The starting design is a helical minibinder of 86 residues, lying with its first and fourth helices against an acetyltransferase from Eubacteriales.

Target sequence: MILKLDECYHNQIIEYLRREEDFNLFAIGDIERYGYDNQFFNIWGDLNTVGEINGLLIQYFDLLTLYSYDNRDMTCFINHISSLPFSNINGKIETLKYIEPYINYDRKRIVNFCILKNRSYLKEYELDSDVKKIRFGKIGKILSLYENINEFQKPTIQSIRENLRTGRGYYIEKDKKIVSMAKSTAESTTHAMIVGVGTHPMYRNKGYATKCIVKLCNNLINEKKKPCLFYDNEDAGKIYKKLGFKEVGQWVIYYV

Starting binder sequence: GRLTNEEVAEEALEILRRARGIFPPEQYEKLERVLRLAKENMSKAIEALKAMEEELESQGGESMSPRVRAVLRYLMRMFRRAEEAQ

Folding the sequences together gives this model.
Amino acid sequence: MILKLDECYHNQIIEYLRREEDFNLFAIGDIERYGYDNQFFNIWGDLNTVGEINGLLIQYFDLLTLYSYDNRDMTCFINHISSLPFSNINGKIETLKYIEPYINYDRKRIVNFCILKNRSYLKEYELDSDVKKIRFGKIGKILSLYENINEFQKPTIQSIRENLRTGRGYYIEKDKKIVSMAKSTAESTTHAMIVGVGTHPMYRNKGYATKCIVKLCNNLINEKKKPCLFYDNEDAGKIYKKLGFKEVGQWVIYYV
Amino acid sequence: GRLTNEEVAEEALEILRRARGIFPPEQYEKLERVLRLAKENMSKAIEALKAMEEELESQGGESMSPRVRAVLRYLMRMFRRAEEAQ
């Protein structure tokens, strides 16, 4: 039975989501931030006859997230999803595959979600002090690096500035240019999302990105934060796995 | 009945304040100004929201996350519904 859930279900919802707390870090944060009494953040549950949650549909404005701990078929939500406006729907690929035939989307993106739980493999890569912390005075050089990396979409100065206020970043400078970097965002007390990992094309294959990631990850782990990231290319995946990142699963995003 | 432009704009501004943390400050300030425009002219506010979305999409990258996109689309639909009710 599909029900809109309110604060009476709070403990049950949180316990359900915490079974995969790493994967559900955004959902848990949104519940804490917005609560249950508003028009733009809503949660519906599929409950069995004894009142246990089989799955959740979470609405964050026009973003829908469908979650099932055991990845069961959640097509029971299809009629409800169809009644809601949304610009994106996402979740674990194992859950979303059941509803994909019913979604009329124009773009699909699959990303791998992975987490670094300890630093055991990082010791092999922490070899020198060329890696520096990004300060506000370096935004111009950071923007220049983005312009030289085809895989990156061009950020605004303000988006870089906000990243530095809500996260941190590390870089390597060569020939008076920033040639490689790694940054974090969405930092909580327990997790941080790694973003903006890249190296200038003329400076690739020298281990610079790896050095930046290692410095960033050590810094985060010292503060008891698990570094996590999404990646969608095989070469990036190889690097992260060598650093000790473990794949949690695949996330799919449908754009409508 | 139906809400006035002032009431719709103030509701949208309160919603935006609750979602402040996902926006770079420049985007937040620009969006706030656009929402206030609805008090005077709902059609112009809708066109400004469309222009803001187009500008952010042309810049690409980290400036237009799925969460930012979701908020912009929600507010635009809210304003379009209000305009249709008039």

Every structure and binding effect described here comes from computation rather than experiment.

On helix 1 of the binder, E11 hydrogen-bonds to target Q39, while I15, R18 and A19 lie over the target's aromatic pair, F40 and F61. Helix 4 runs past target residues 60–63 and 85–88, with binder R67 and R77 forming salt bridges to target D30 and D62, respectively. The binder's second helix touches target Q158 and E162.

Per the model, the first candidate, P66E, probably leaves recognition of the target intact. In helix 4, the proline's backbone hydrogen bond to target N88 gives way to glutamate packing on target L63, and binder R69 loses its bond to the backbone of target S87. Gains and losses seem to cancel, so the starting design remains the incumbent, the best so far.

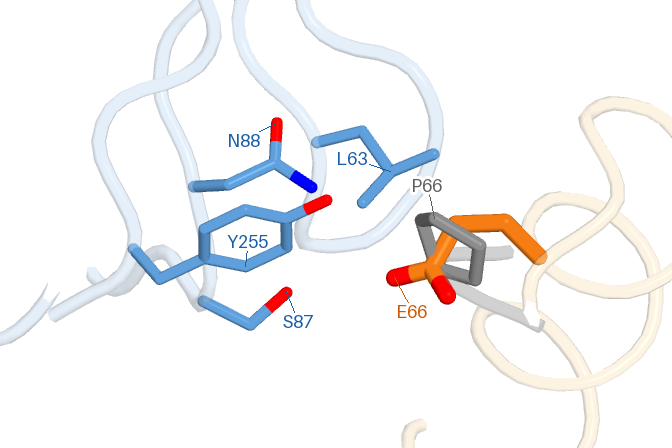
P66E beside target L63, S87, N88 and Y255, with the old side chain in gray, the new one in orange and target residues in blue. The close-ups each come from a single predicted structure, whose polar contacts are dashed; a bond that most other predictions lack is treated as absent in the text.

The E26L+S63K variant probably binds far less strongly. Binder E26, in helix 2, had rested on target Q158, whereas S63, at the start of helix 4, had no steady partner. The model now finds no reliable placement for the binder, and either edit could be responsible.

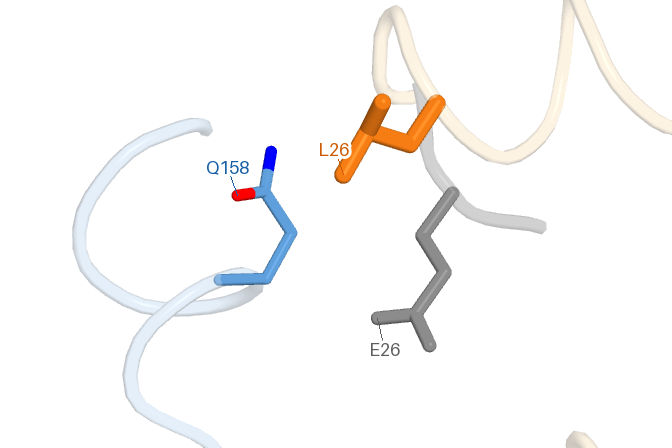
E26L with target Q158.

Predicted consequence of E11L: greatly weakened binding. Leucine cannot make the glutamate's hydrogen bond to target Q39, and the docking becomes uncertain. This end of helix 1 may need a polar side chain facing the target's amide.

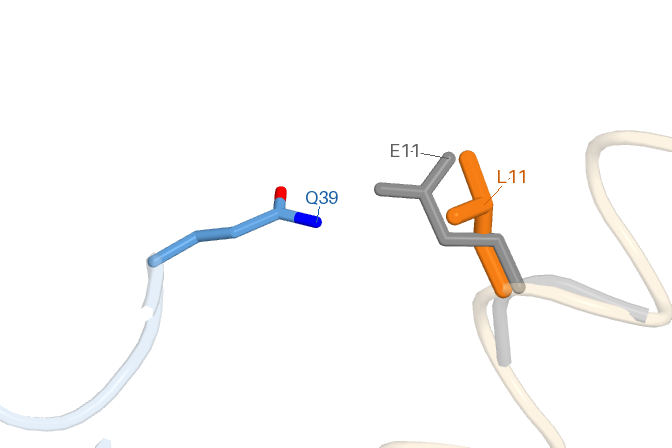
E11L and target Q39, with the variant laid onto the earlier design's pose.

By the model's account, P66V probably enhances recognition of the target. Valine replaces the backbone bond to target N88 with packing against target L63, N88, I253 and Y255. Nearby, binder R67 gains contact with target F26, and binder V71 with target Y60. A compact, branched hydrophobe appears to fill this largely nonpolar patch better than proline or glutamate. This candidate becomes the incumbent.

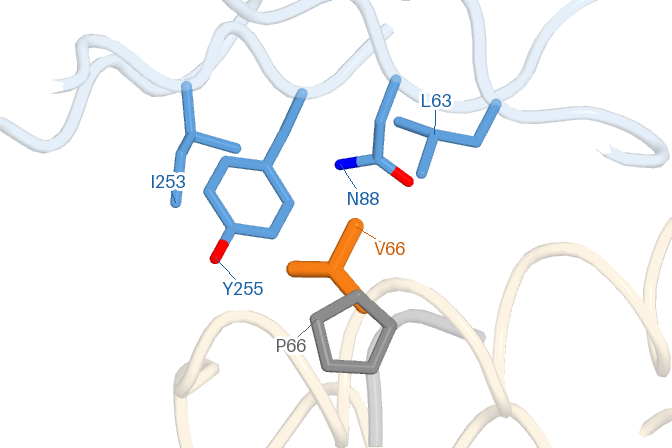
P66V among target L63, N88, I253 and Y255.

The R67Q+R77K variant is expected to bind much less strongly, and no dependable complex emerges. Both arginines in helix 4 had formed salt bridges, to target D30 and D62. Glutamine removes one charge, while lysine keeps the other but lacks arginine's reach and broad guanidinium group. Their separate costs cannot be told apart.

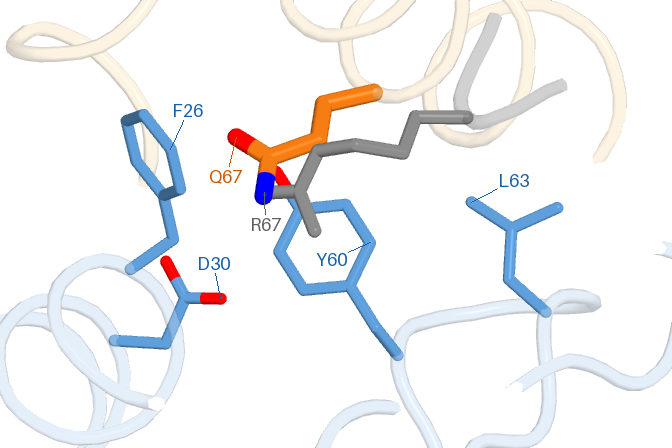
R67Q with target F26, D30, Y60 and L63.

Computed consequence of I22R+V71I: severely weakened binding. Binder I22, in helix 1, had touched target Y60, and V71, in helix 4, had lain against Y60 and F61. The variant has no convincing docked arrangement. Added charge or bulk may crowd this aromatic surface, though neither edit is tested alone.

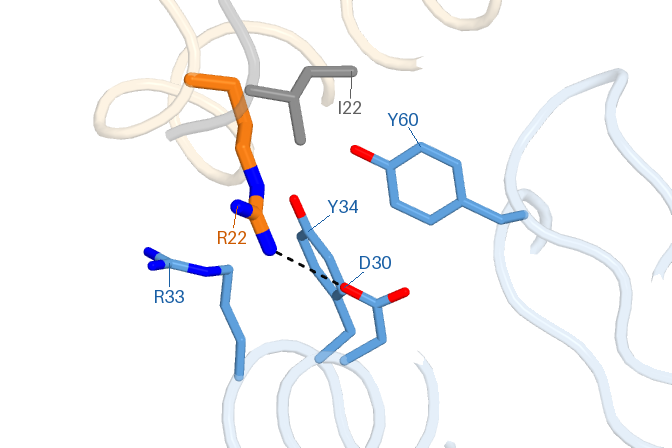
I22R near target D30, R33, Y34 and Y60.

Per the model, R18Q probably impairs recognition of the target. Glutamine still lies against target Y34 and F40, but the hydrogen bonds this helix 1 residue made with Y34 disappear. The binder shifts, and its A19 leaves target F61. Arginine's longer reach to polar partners may help hold the helix in place.

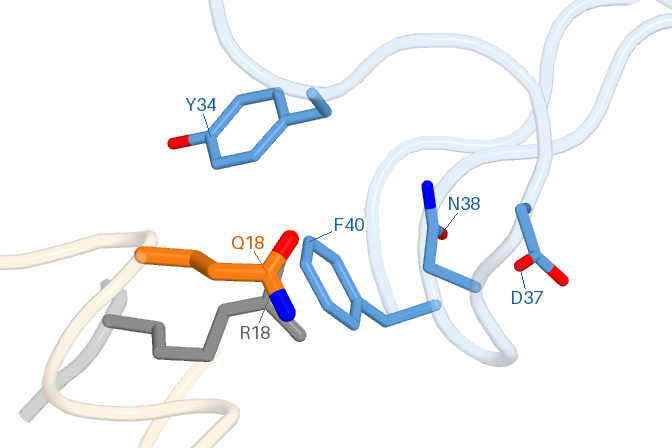
R18Q beside target Y34, D37, N38 and F40.

The Q59Y+R67E variant probably binds far less strongly, with no trustworthy position on the target. Binder Q59, in helix 3, only grazed target Q153, whereas R67 paired with target D30 and lay against F26 and Y60. Putting glutamate opposite an aspartate is the likelier problem, although the tyrosine may contribute.

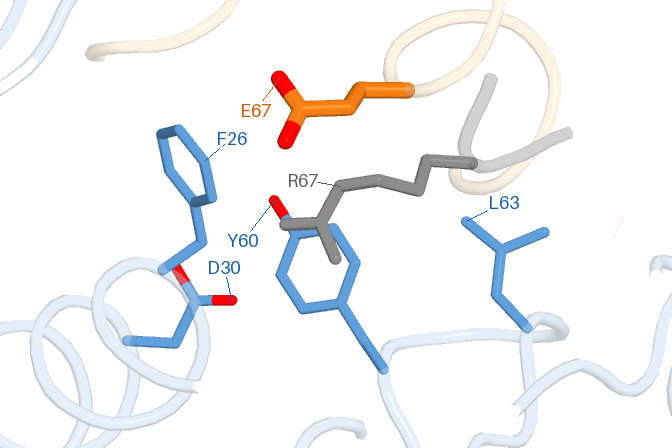
R67E with target F26, D30, Y60 and L63.

Modelled consequence of R77Q: weakened binding. The salt bridge to target D62 and the packing on target P85 both vanish, and glutamine finds no lasting partner. The binder moves, losing contacts through its A19, A70 and V71. The arginine thus seems to anchor this end of helix 4.

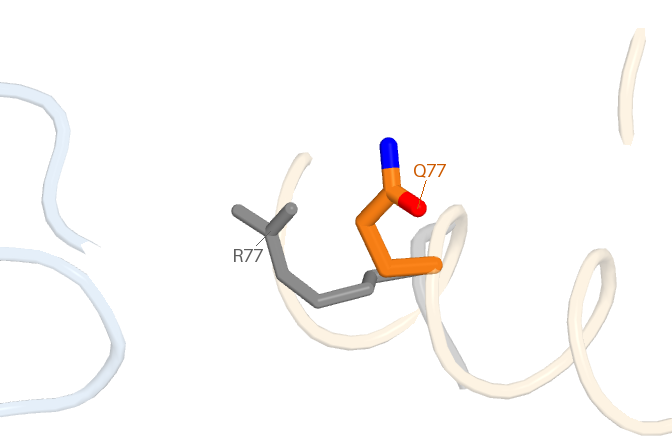
R77Q, with the old binder laid onto the new pose and no target residue close enough to draw.

In the model, I15L probably improves recognition of the target. Isoleucine in helix 1 touched target F40 and F61, while leucine touches only F40. In helix 4, however, R69 gains packing on target Y255, R73 a hydrogen bond to the backbone of target V256, and Y74 contact with target D62. The local contacts do not explain the gain, but the different branching may let the binder seat better. I15L joins P66V in the incumbent.

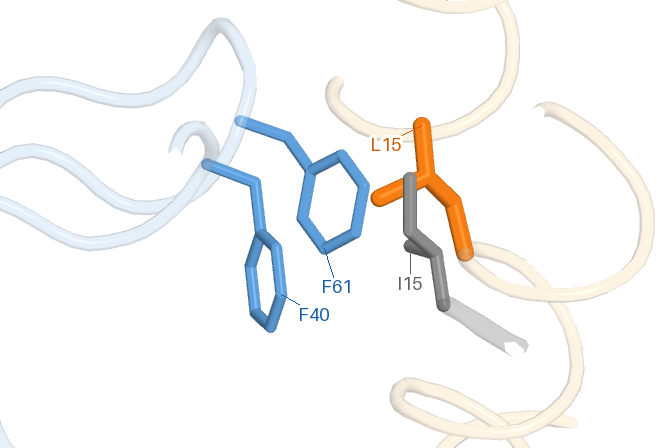
I15L beside target F40 and F61.

The R69Y variant probably binds about as strongly. Tyrosine keeps the helix 4 contact with target Y255 but gives up the hydrogen bonds to target N88 and the S87 backbone. Binder R73 also loses its bond to target V256. Aromatic packing may compensate, or these bonds may contribute little. The incumbent keeps its arginine.

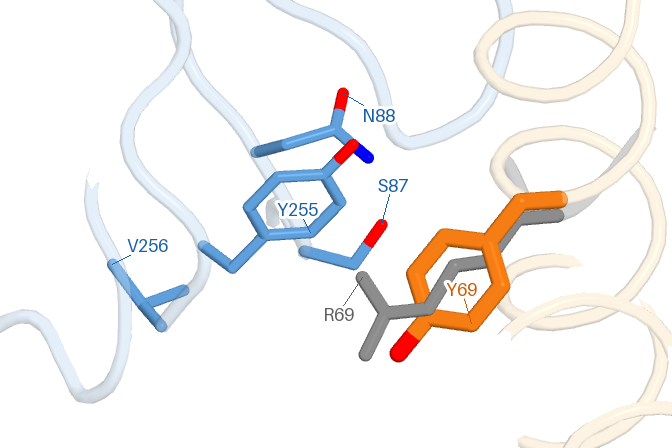
R69Y among target S87, N88, Y255 and V256.

Predicted consequence of R77V: greatly weakened binding. Valine is short and uncharged, so it cannot replace the salt bridge to target D62, and the model cannot place the binder with confidence. As with glutamine, the result suggests that this site wants a long, positive side chain.

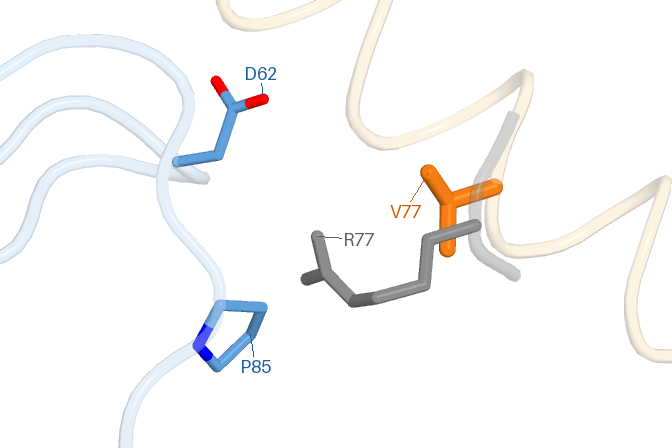
R77V with target D62 and P85.

Per the model, A70Q probably impairs recognition of the target severely. The alanine, midway along helix 4, sits against target D62 and L63, close enough for a hydrogen bond between its backbone and that of D62. With glutamine, the docking becomes unreliable, presumably because so close an approach leaves no room for a longer side chain.

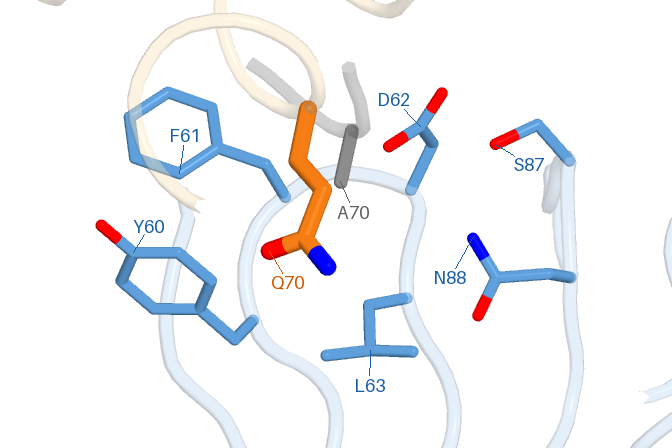
A70Q amid target Y60, F61, D62, L63, S87 and N88.

The M64N variant is expected to bind far less strongly. Neither residue makes a persistent target contact from this spot early in helix 4, though binder P25 loses target S159 and binder R69 loses target Y255. These changes hardly explain so large a drop. Asparagine may support the binder's local structure less well.

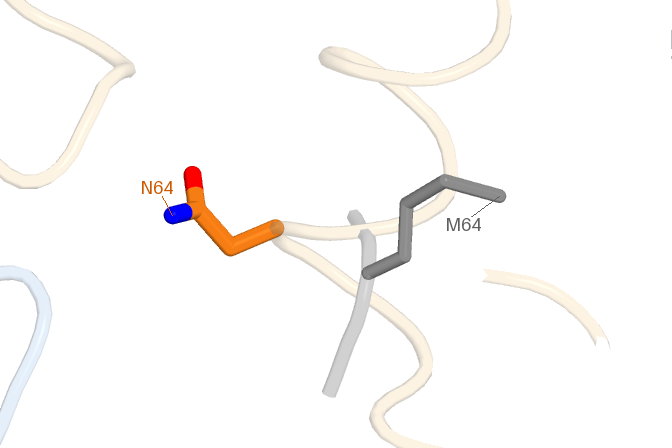
M64N, with the old binder laid onto the new pose and no target residue near enough to draw.

Computed consequence of M64P: much weaker binding. Proline picks up contacts with target T185 and A186, but the binder shifts. Its I22 leaves target Y60, its P25 leaves target S159 and E162, and its E26 approaches the like charge of E162 while pairing with target R165. Taken with M64N, this suggests that methionine helps maintain the binder's shape or seating.

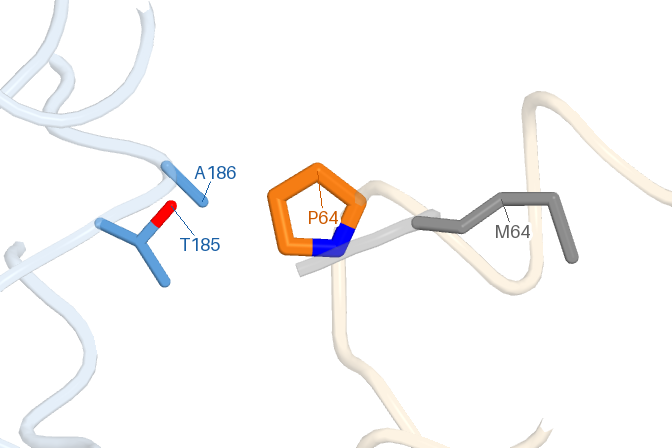
M64P near target T185 and A186, with the old binder laid onto the new pose.

According to the model, E57D+S63P probably enhances recognition of the target. In helix 3, binder residue 57 goes from having no steady partner to brushing target R107. Binder residue 63 trades serine's contact with target Q153 for proline packing on target V111 and F230. Its neighbors engage too, E62 with target V195 and M64 with target F26. Proline suits both a helix start and a hydrophobic surface, but its effect is not isolated from that of E57D. Both edits are carried forward.

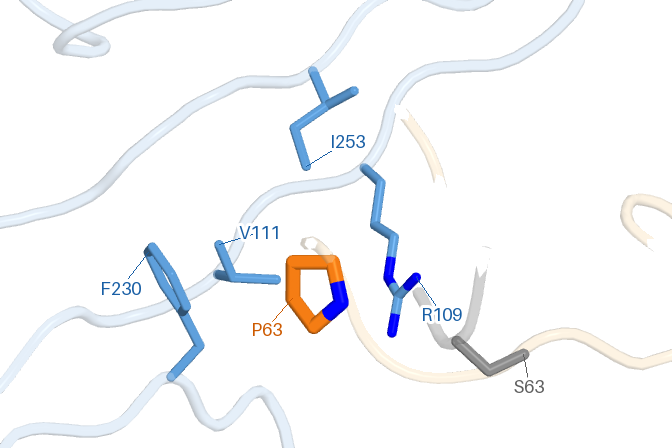
S63P with target R109, V111, F230 and I253, the old binder laid onto the new pose.

The best design overall is therefore I15L+E57D+S63P+P66V, which has a confidently modelled interface and is predicted to bind far better than the starting design.

Final binder sequence: GRLTNEEVAEEALELLRRARGIFPPEQYEKLERVLRLAKENMSKAIEALKAMEEELDSQGGEPMSVRVRAVLRYLMRMFRRAEEAQ

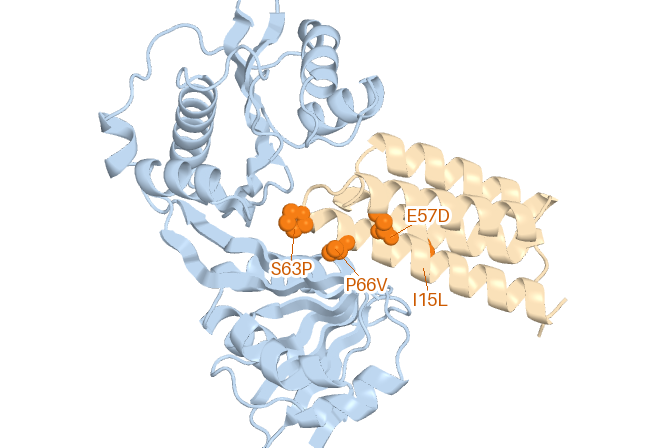
The whole final complex, with the target in pale blue, the binder in pale orange and side chains that differ from the start as orange spheres.

For this target, the predictions favor a closely seated helix 4 with hydrophobic packing and long basic anchors. They support valine at binder position 66 against target L63 and Y255, a small alanine at 70, and arginine at 77 facing target D62. Arginine at binder 67, facing target D30, and proline at binder 63, alongside D57, also look favorable, though that evidence comes from paired edits. Binder position 69 accepts arginine or tyrosine. On helix 1, the model prefers glutamate at 11, leucine at 15 and arginine at 18, while binder A19, V71 and Y74 cover the target's aromatic patch. The predictions argue against bulk at binder position 70, neutral residues at 77, an acid opposite target D30, and asparagine or proline in place of binder M64, which matters even when it has no steady contact with the target.